# Antibody variants against an Oceanospirillales PepSY domain-containing protein

On this PepSY domain-containing protein from Oceanospirillales, the antibody Fv covered a helix bearing positively charged side chains and a neighbouring serine-rich stretch of loops and short helical turns.

Target sequence: MKALLLSALLTLSAFSGTAQAHGDHGMLDERGAMGLAARVVQKMTIRDYGFTAGQLDSSWQSISKDQVVLKESGPGFYVVEITKVGSEEKVYVKVLENGDISDVSKVYPF

Starting Fv: VH: QVQLVQSGAEVKKPGASVKVSCKASGYTFTSHSIHWVRQAPGQGLEWMGYIYPGDGITKYNEKFKGKATMTSDTSASTAYMELSSLRSDDTAVYYCARAGDDQLGLGYWGQGTTVTVSS VL: DIVMTQSPSTLSASVGDRVTITCKASQSVVGDLAWYQQKPGKAPKLLISDASTLQSGVPSRFSGSGSGTEFTLTISSLQPDDFATYFCQQYLWNPYTFGQGTKLEIK

Predicted structure:
């Protein structure tokens, strides 16, 4: 119950580095979603944002593009998979086309 | 209070190796990555990579793979960077650095270690 | 690698001037952009993280803005202590990369 309320609150401005929740730009494309996903995983190393995956340790902090793949492209959303360096451990970031992050989980599908 | 204290200046001949140390204090050493950044004389800053002492995982800037080796000793709260097969263009100041507590910019820096490579 | 290009490379200004330094990324870094000040013989000092977040102890005349590929550092009223070299740095994608620097000279 409580996790659902927490995960619904995160916006584009929390992770984009801008306060542009007003649609100054078009909808996110695949590359934009992958960049936002990388950033949210980095931010999750410094605090718990209430996503299902919880707080991540600092080994997730620095991300190369080869760790990031598009897992799913669906209506109004993307799922981005990020693999931890040197392991099979993965996280999945559900990014909405408007830039909001729906959830981050170690389990796919959501 | 977070501090990063580096070993002293080194003068080396081409072909030698050097190992720079970075002793950390004021925080849990295994909880934060240590980054290495170099600055050649009169030049800008260049990120070399990091080590996470919690599990020993390293990530290198590809440019420095084979040149730099990053290690840590958790019992001494000390990170190390070894440069092998030194050349004159390895002459630089080498910094260790750590991200801030609430943000990922490099908020804590060692004082720098000057490595001079001359024949 | 993401190339960070600063402009101008050298800037001469007077005490009290408003100065702006720009940083362009060859690809989007979203908001993972830091600004550093470096004085001769010293380690860099972090001024701004996350494009616009002023660090503790940094004077409020410093501000940062931008997102994606274009970022600015502004000093609203230049002081003698601000004579230094300034670097931007992206930390979204490995390898992390710095701009080439902007040397701020006071007339």
């Amino acid at each position: 119950m409580k996790a659902l309320l927490l995960s619904a609150l995160l916006t584009l401005s929390a992770f984009s580095g801008t306060a542009q929740a007003h649609g100054d730009h078009g909808m996110l494309d695949e590359r934009g979603a992958m960049g936002l996903a990388a950033r949210v995983v980095q931010k999750m190393t410094i605090r718990d944002y209430g996503f299902t995956a919880g707080q991540l340790d600092s080994s997730w902090q620095s991300i190369s593009k080869d760790q990031v793949v598009l897992k799913e492209s669906g209506p109004g959303f993307y799922v981005v998979e990020i693999t931890k360096v040197g392991s099979e451990e993965k996280v999945y970031v559900k990014v909405l086309e408007n830039g909001d992050i729906s959830d981050v989980s170690k389990v796919y599908p959501f | 209070q977070v501090q990063l204290v580096q070993s002293g200046a080194e003068v080396k001949k081409p072909g030698a190796s050097v190992k720079v140390s970075c002793k950390a204090s004021g925080y849990t050493f295994t909880s934060h990555s240590i980054h290495w950044v170099r600055q050649a004389p009169g030049q800008g800053l260049e990120w070399m990579g990091y080590i996470y002492p919690g599990d020993g995982i390293t990530k290198y800037n590809e440019k420095f793979k084979g040149k730099a080796t990053m290690t840590s000793d958790t019992s001494a709260s000390t990170a190390y960077m070894e440069l092998s097969s030194l050349r004159s263009d390895d002459t630089a100041v080498y910094y260790c650095a750590r991200a801030g507590d609430d943000q990922l910019g490099l908020g804590y820096w060692g004082q720098g270690t000057t490595v001079t490579v001359s024949s | 690698d993401i190339v960070m290009t600063q402009s101008p490379s050298t800037l001469s200004a007077s005490v009290g001037d408003r100065v702006t330094i720009t940083c362009k990324a060859s690809q989007s870094v979203v908001g993972d952009l830091a600004w550093y000040q470096q004085k001769p013989g010293k380690a860099p000092k972090l001024l701004i993280s996350d494009a616009s977040t002023l660090q503790s102890g940094v004077p409020s005349r410093f501000s940062g803005s931008g997102s994606g590929t274009e970022f600015t550092l502004t000093i609203s009223s230049l002081q003698p202590d601000d004579f230094a070299t300034y670097f931007c740095q992206q930390y979204l994608w490995n390898p992390y990369t710095f701009g080439q620097g902007t040397k701020l000279e006071i007339k």

All structures and outcomes here were model predictions, untested by experiment. Residues are numbered sequentially along each chain.

At the start, the light-chain loops met the target around Arg39 and from Ser62 to Lys65, while the heavy-chain loops reached Ile46, Ser58 and their neighbours. Each variant was built on and compared with the working design, the best up to that point.

## Heavy-chain L104T and light-chain G31M

Heavy-chain L104T with light-chain G31M: a far worse predicted binder. In CDR-H3, Leu104 had rested against target Gln42, Ile46 and Gln61, whereas the shorter, polar threonine only grazed Lys43. The methionine in CDR-L1 made just glancing contacts. Lost leucine packing was a plausible cause, despite new hydrogen bonds elsewhere, but neither swap was tried alone.

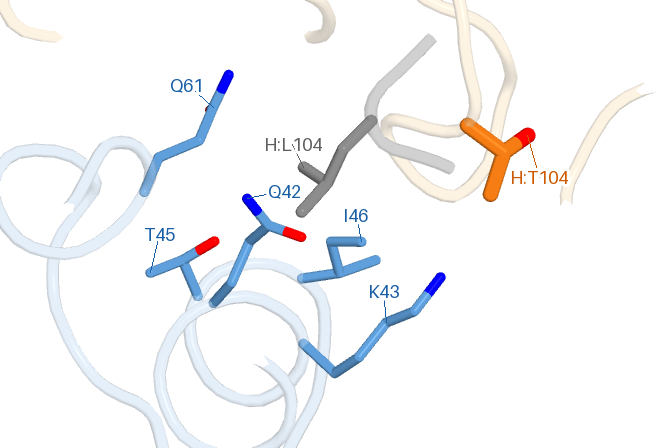
Heavy-chain L104T, with the old side chain gray, the new one orange, and target residues including Gln42, Ile46 and Gln61 blue. Here and below, any dashes link polar atoms that lie close in one sampled model; the text follows the consensus of the predictions, so the two can differ.

## Heavy-chain D102Q and light-chain D32N

What heavy-chain D102Q and light-chain D32N did to predicted binding was strengthen it. In CDR-L1, Asn32 gave up aspartate's salt bridge to target Arg39 but hydrogen-bonded to both Arg39 and Gln42, as suits an amide that can donate and accept. In CDR-H3, Gln102 hydrogen-bonded to target Arg47, which the aspartate had scarcely reached. Either swap could have supplied the gain, and both were carried forward.

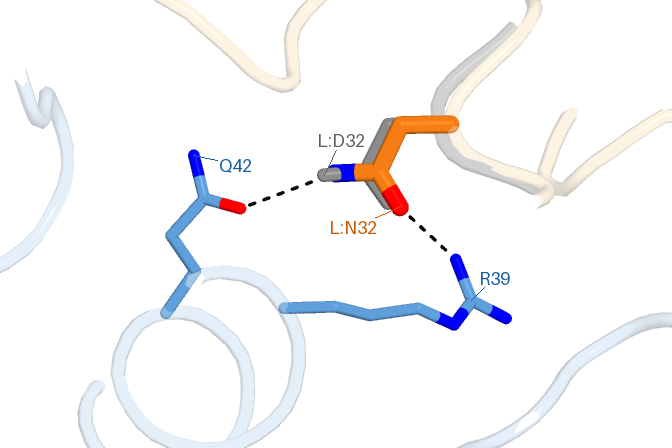
Light-chain D32N beside target Arg39 and Gln42.

## Light-chain W93M and N94W

One would have expected the light-chain W93M and N94W variant to bind far more weakly than the working design. In CDR-L3, Trp93 had spanned target Met34, Gly35, Ala38, Ile63 through Lys65, and Val68, while Asn94 had hydrogen-bonded to target Ile63 and Ser64. The variant could not be placed reliably, so its contacts were unknown. Losing the broad ring, crowding the next position, or both might have been responsible.

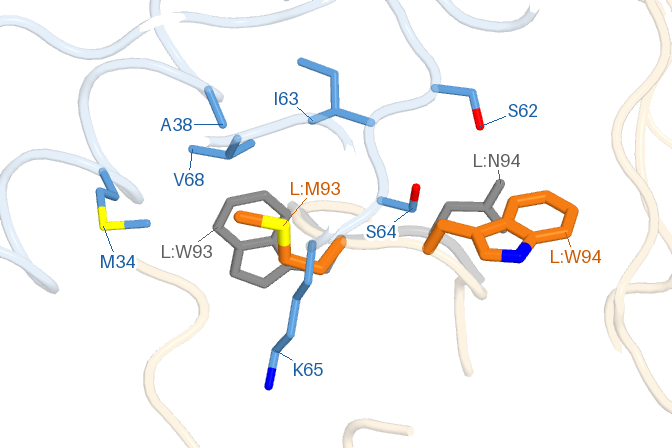
Light-chain W93M and N94W among target Met34, Ala38, Ser62 through Lys65, and Val68.

## Light-chain L92N

The Fv carrying light-chain L92N fell far short of the working design in modelled binding. Leu92 of CDR-L3 had lain against target Ala38 and Arg39, its backbone hydrogen-bonded to Gln42. Asparagine kept only faint contacts, and that bond disappeared. Since the side chains are similar in size, leucine's nonpolar surface probably mattered.

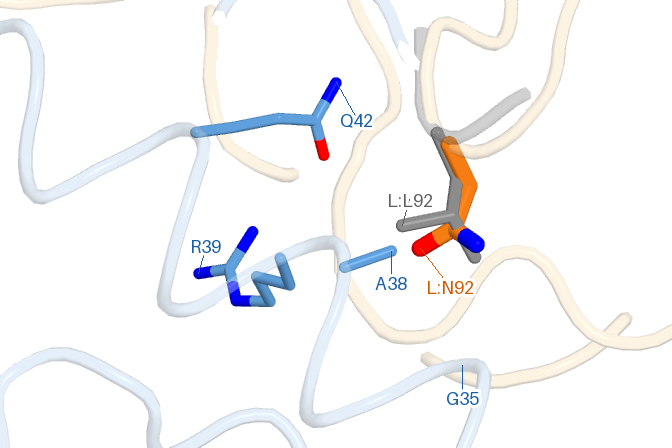
Light-chain L92N beside target Gly35, Ala38, Arg39 and Gln42.

## Heavy-chain Y50L and light-chain W93Q

Heavy-chain Y50L with light-chain W93Q: a much poorer binder by prediction. Tyr50 of CDR-H2 had leaned on target Ser62 and hydrogen-bonded to its backbone, a bond leucine's side chain cannot make. Glutamine replaced the wide ring of light-chain Trp93 with a flexible polar group. No dependable pose emerged, and the cost of each swap remained unresolved.

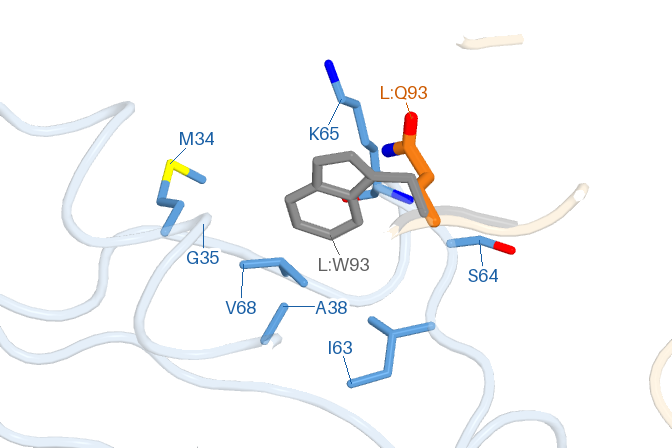
Light-chain W93Q laid onto the earlier design's pose, near target Met34, Ala38, Ile63, Lys65 and Val68.

## Light-chain L92T

Light-chain L92T greatly weakened computed binding. Threonine merely brushed target Gly35, Gln42 and Ile63, losing leucine's packing against Ala38 and Arg39 and the backbone bond to Gln42. An unfavourable approach between heavy-chain Asp55 and target Asp57 also vanished, without rescuing the variant. As with asparagine, a polar side chain seemed ill suited to this patch of helix.

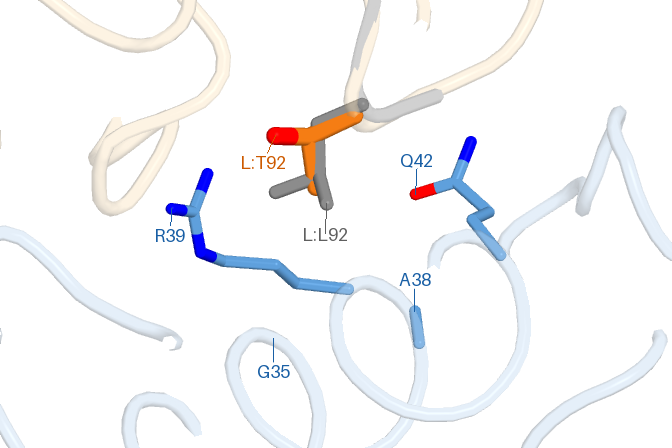
Light-chain L92T facing target Gly35, Ala38, Arg39 and Gln42.

## Light-chain N32D and N94Y

With light-chain N32D and N94Y, the Fv was expected to bind much less tightly than the working design. Asp32 recovered the salt bridge to target Arg39 but lost the bond to Gln42. Tyr94 kept the backbone pairing with target Ile63 but no longer hydrogen-bonded to Ser64. Light-chain Val30 and Trp93 and heavy-chain Gln102 also lost contacts, suggesting a wider shift that could not be assigned to either swap.

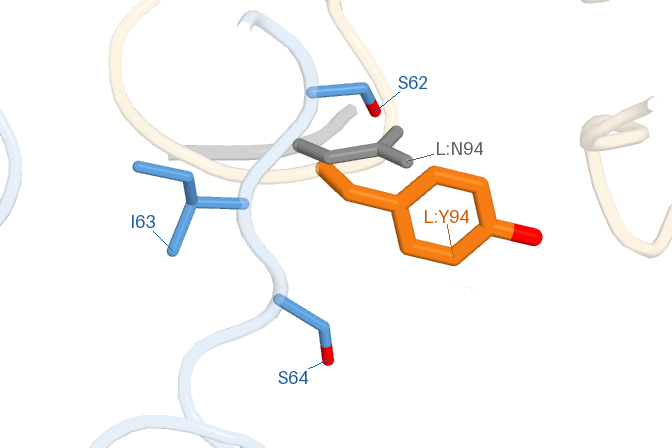
Light-chain N94Y alongside target Ser62, Ile63 and Ser64.

## Heavy-chain Q102D and light-chain Y96N

The variant carrying heavy-chain Q102D and light-chain Y96N outperformed the working design in predicted binding. The restored Asp102 now formed a salt bridge with target Arg47 in place of glutamine's hydrogen bonds. In CDR-L3, Asn96 surrendered tyrosine's packing on target Ser62 and its bond to the Gln61 backbone. Charge pairing offered one explanation, though a benefit from the smaller light-chain residue could not be excluded. Both swaps were kept.

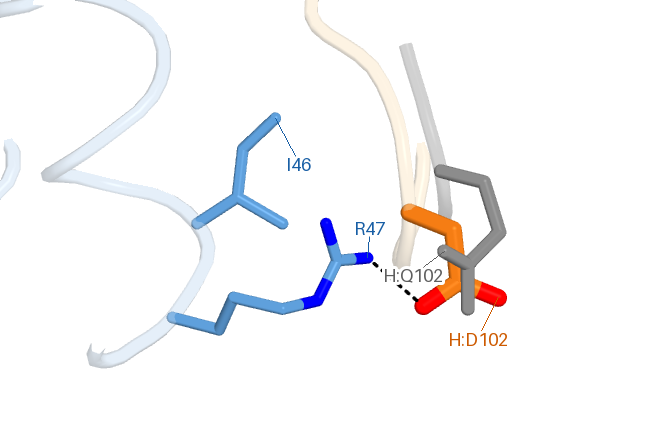
Heavy-chain Q102D near target Ile46 and Arg47.

## Light-chain W93L

Light-chain W93L: a worse binder in the model. Leucine still reached target Ile63 and Lys65, but packing against Met34, Gly35, Ala38, Ser64 and Val68 was gone, as was the hydrogen bond from light-chain Gln27 to target Lys65. This isolated swap suggested that hydrophobicity alone was insufficient, and that tryptophan's breadth was needed to span the site.

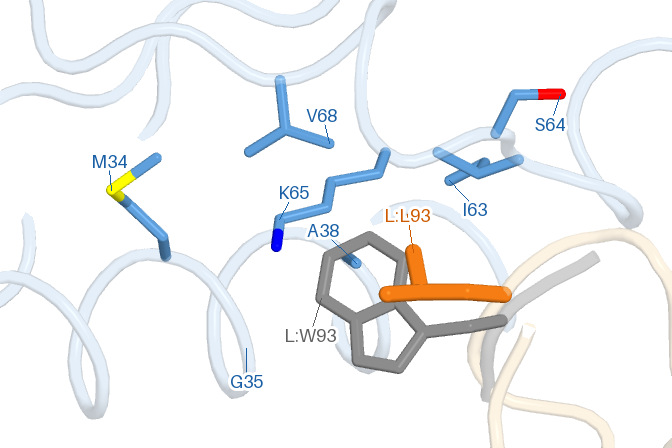
Light-chain W93L among target Met34, Gly35, Ala38, Ile63 through Lys65, and Val68.

## Light-chain N94L

The effect of light-chain N94L was to strengthen predicted binding. Leucine preserved the backbone pairing with target Ile63 and the packing on Ile63 and Ser64, and extended that packing to Ser62. Heavy-chain Ser31 also gained a backbone hydrogen bond to target Ser58. A medium-sized nonpolar side chain apparently covered this stretch better, and Leu94 joined the working design.

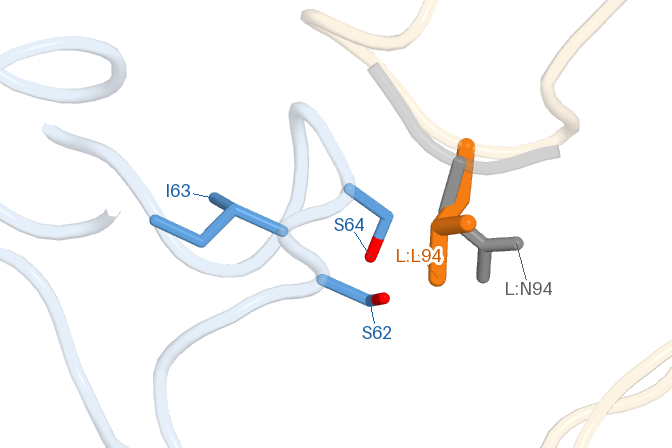
Light-chain N94L alongside target Ser62, Ile63 and Ser64.

## Heavy-chain S33L

One would have expected the heavy-chain S33L variant to bind more tightly than the working design. In CDR-H1, serine had hardly reached target Ser58, whereas leucine settled against it. Heavy-chain Asp102 gained a backbone bond to target Arg47. Meanwhile, heavy-chain Lys59 and light-chain Val30 lost packing on target Val85 and Gly35 respectively, and light-chain Asn32 lost its bond to target Gln42. Filling space beside Ser58 may have helped outweigh those losses, and the swap was retained.

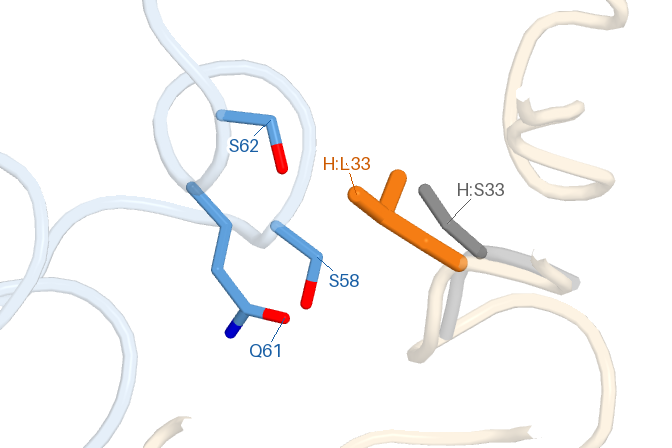
Heavy-chain S33L near target Ser58, Gln61 and Ser62.

## Heavy-chain H32Q

The Fv bearing heavy-chain H32Q roughly matched the working design in computed binding. Histidine had only skimmed target Ser58, and glutamine did likewise with Ser58 and Gln61. Heavy-chain Leu33 lost its packing on Ser58 at no evident cost, a caution against crediting that contact alone for the preceding gain. His32 stayed.

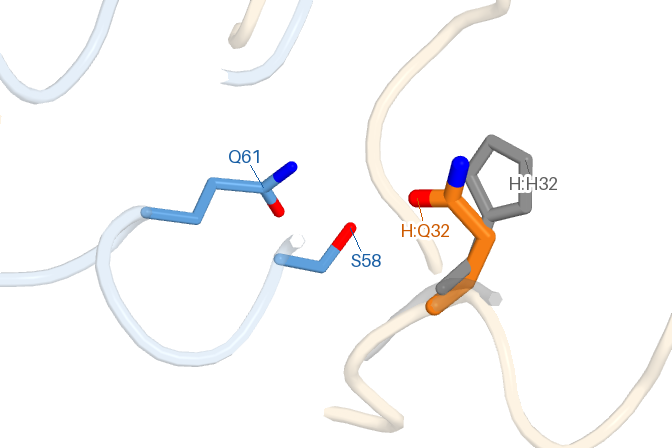
Heavy-chain H32Q near target Ser58 and Gln61.

## Heavy-chain Q103M

Heavy-chain Q103M: essentially no change in predicted binding. Both side chains at this CDR-H3 position only grazed target Ile46, so the more hydrophobic methionine presumably buried little extra surface. The swap was not kept.

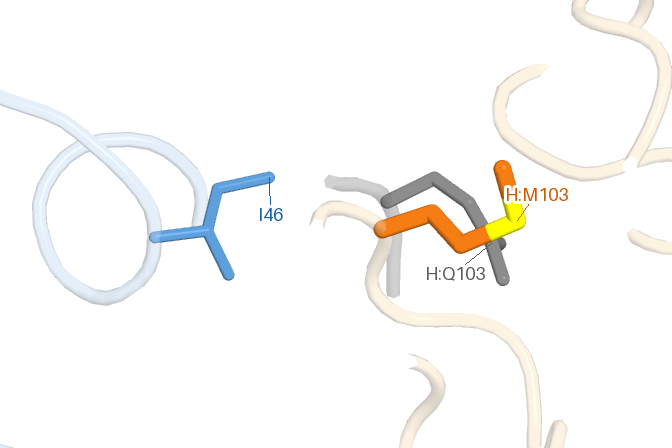
Heavy-chain Q103M beside target Ile46.

## Heavy-chain Y52H

Heavy-chain Y52H left modelled binding about as it was. In CDR-H2, histidine retained tyrosine's packing against target Ser58 and Ser59 and added a hydrogen bond to Ser58, while heavy-chain Leu33 lost its packing there. These changes may have offset each other, or each may have mattered little. Tyr52 remained.

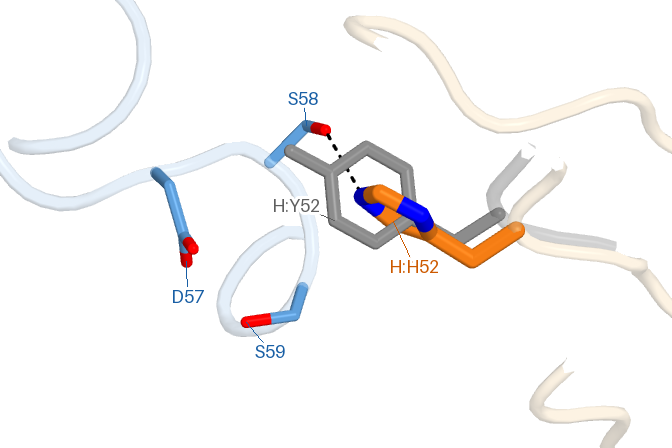
Heavy-chain Y52H beside target Asp57, Ser58 and Ser59.

## Heavy-chain S31T

The heavy-chain S31T variant was expected to bind about as tightly as the working design. This CDR-H1 position hydrogen-bonded to target Ser58 through its backbone both before and after, which probably made the extra methyl group immaterial. Ser31 was retained.

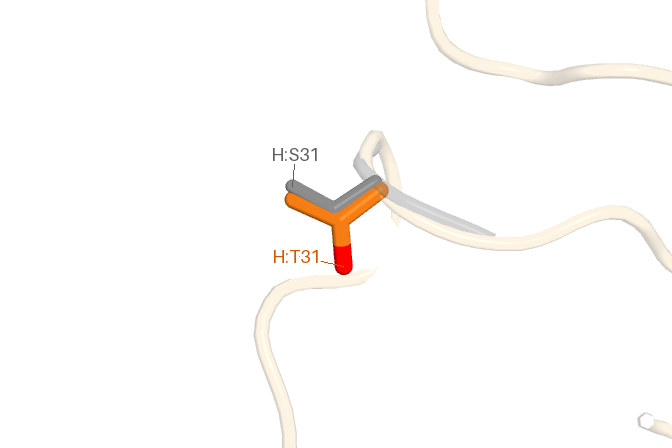
Heavy-chain S31T, with no target residue close enough to be drawn.

## The final design

The best design overall differed from the start by heavy-chain S33L and light-chain D32N, N94L and Y96N, with heavy-chain position 102 back at aspartate. It was predicted to bind far better than the starting Fv, and its interface was modelled with confidence.

Final Fv: VH: QVQLVQSGAEVKKPGASVKVSCKASGYTFTSHLIHWVRQAPGQGLEWMGYIYPGDGITKYNEKFKGKATMTSDTSASTAYMELSSLRSDDTAVYYCARAGDDQLGLGYWGQGTTVTVSS VL: DIVMTQSPSTLSASVGDRVTITCKASQSVVGNLAWYQQKPGKAPKLLISDASTLQSGVPSRFSGSGSGTEFTLTISSLQPDDFATYFCQQYLWLPNTFGQGTKLEIK

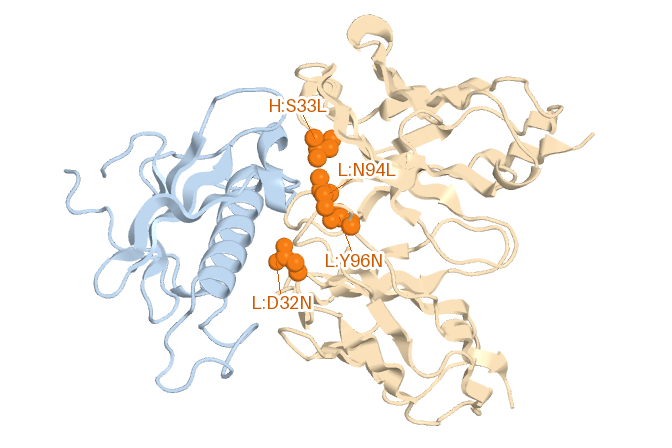
The whole final complex, with the target pale blue, the binder pale orange and side chains that differ from the start as orange spheres.

## What the predictions favoured

The clearest preference was for a nonpolar run in light-chain CDR-L3: Leu92 against target Ala38 and Arg39, the broad ring of Trp93 between that helix and target Ile63 through Val68, and Leu94 with its backbone paired to target Ile63.

Around this core, the favoured design gave the target's basic residues polar or acidic partners: light-chain Asn32 for Arg39, light-chain Asp50 for Arg39 and Lys43, and heavy-chain Asp102 for Arg47, although none was varied alone. Near target Ser58, heavy-chain position 33 favoured leucine over serine. Heavy-chain positions 31, 32, 52 and 103 tolerated the swaps tried.

The predictions argued most directly against polar residues at light-chain position 92 and a smaller side chain at light-chain position 93. On the weaker evidence of paired swaps, they also favoured keeping heavy-chain Tyr50 and Leu104 and avoiding bulky aromatics at light-chain position 94.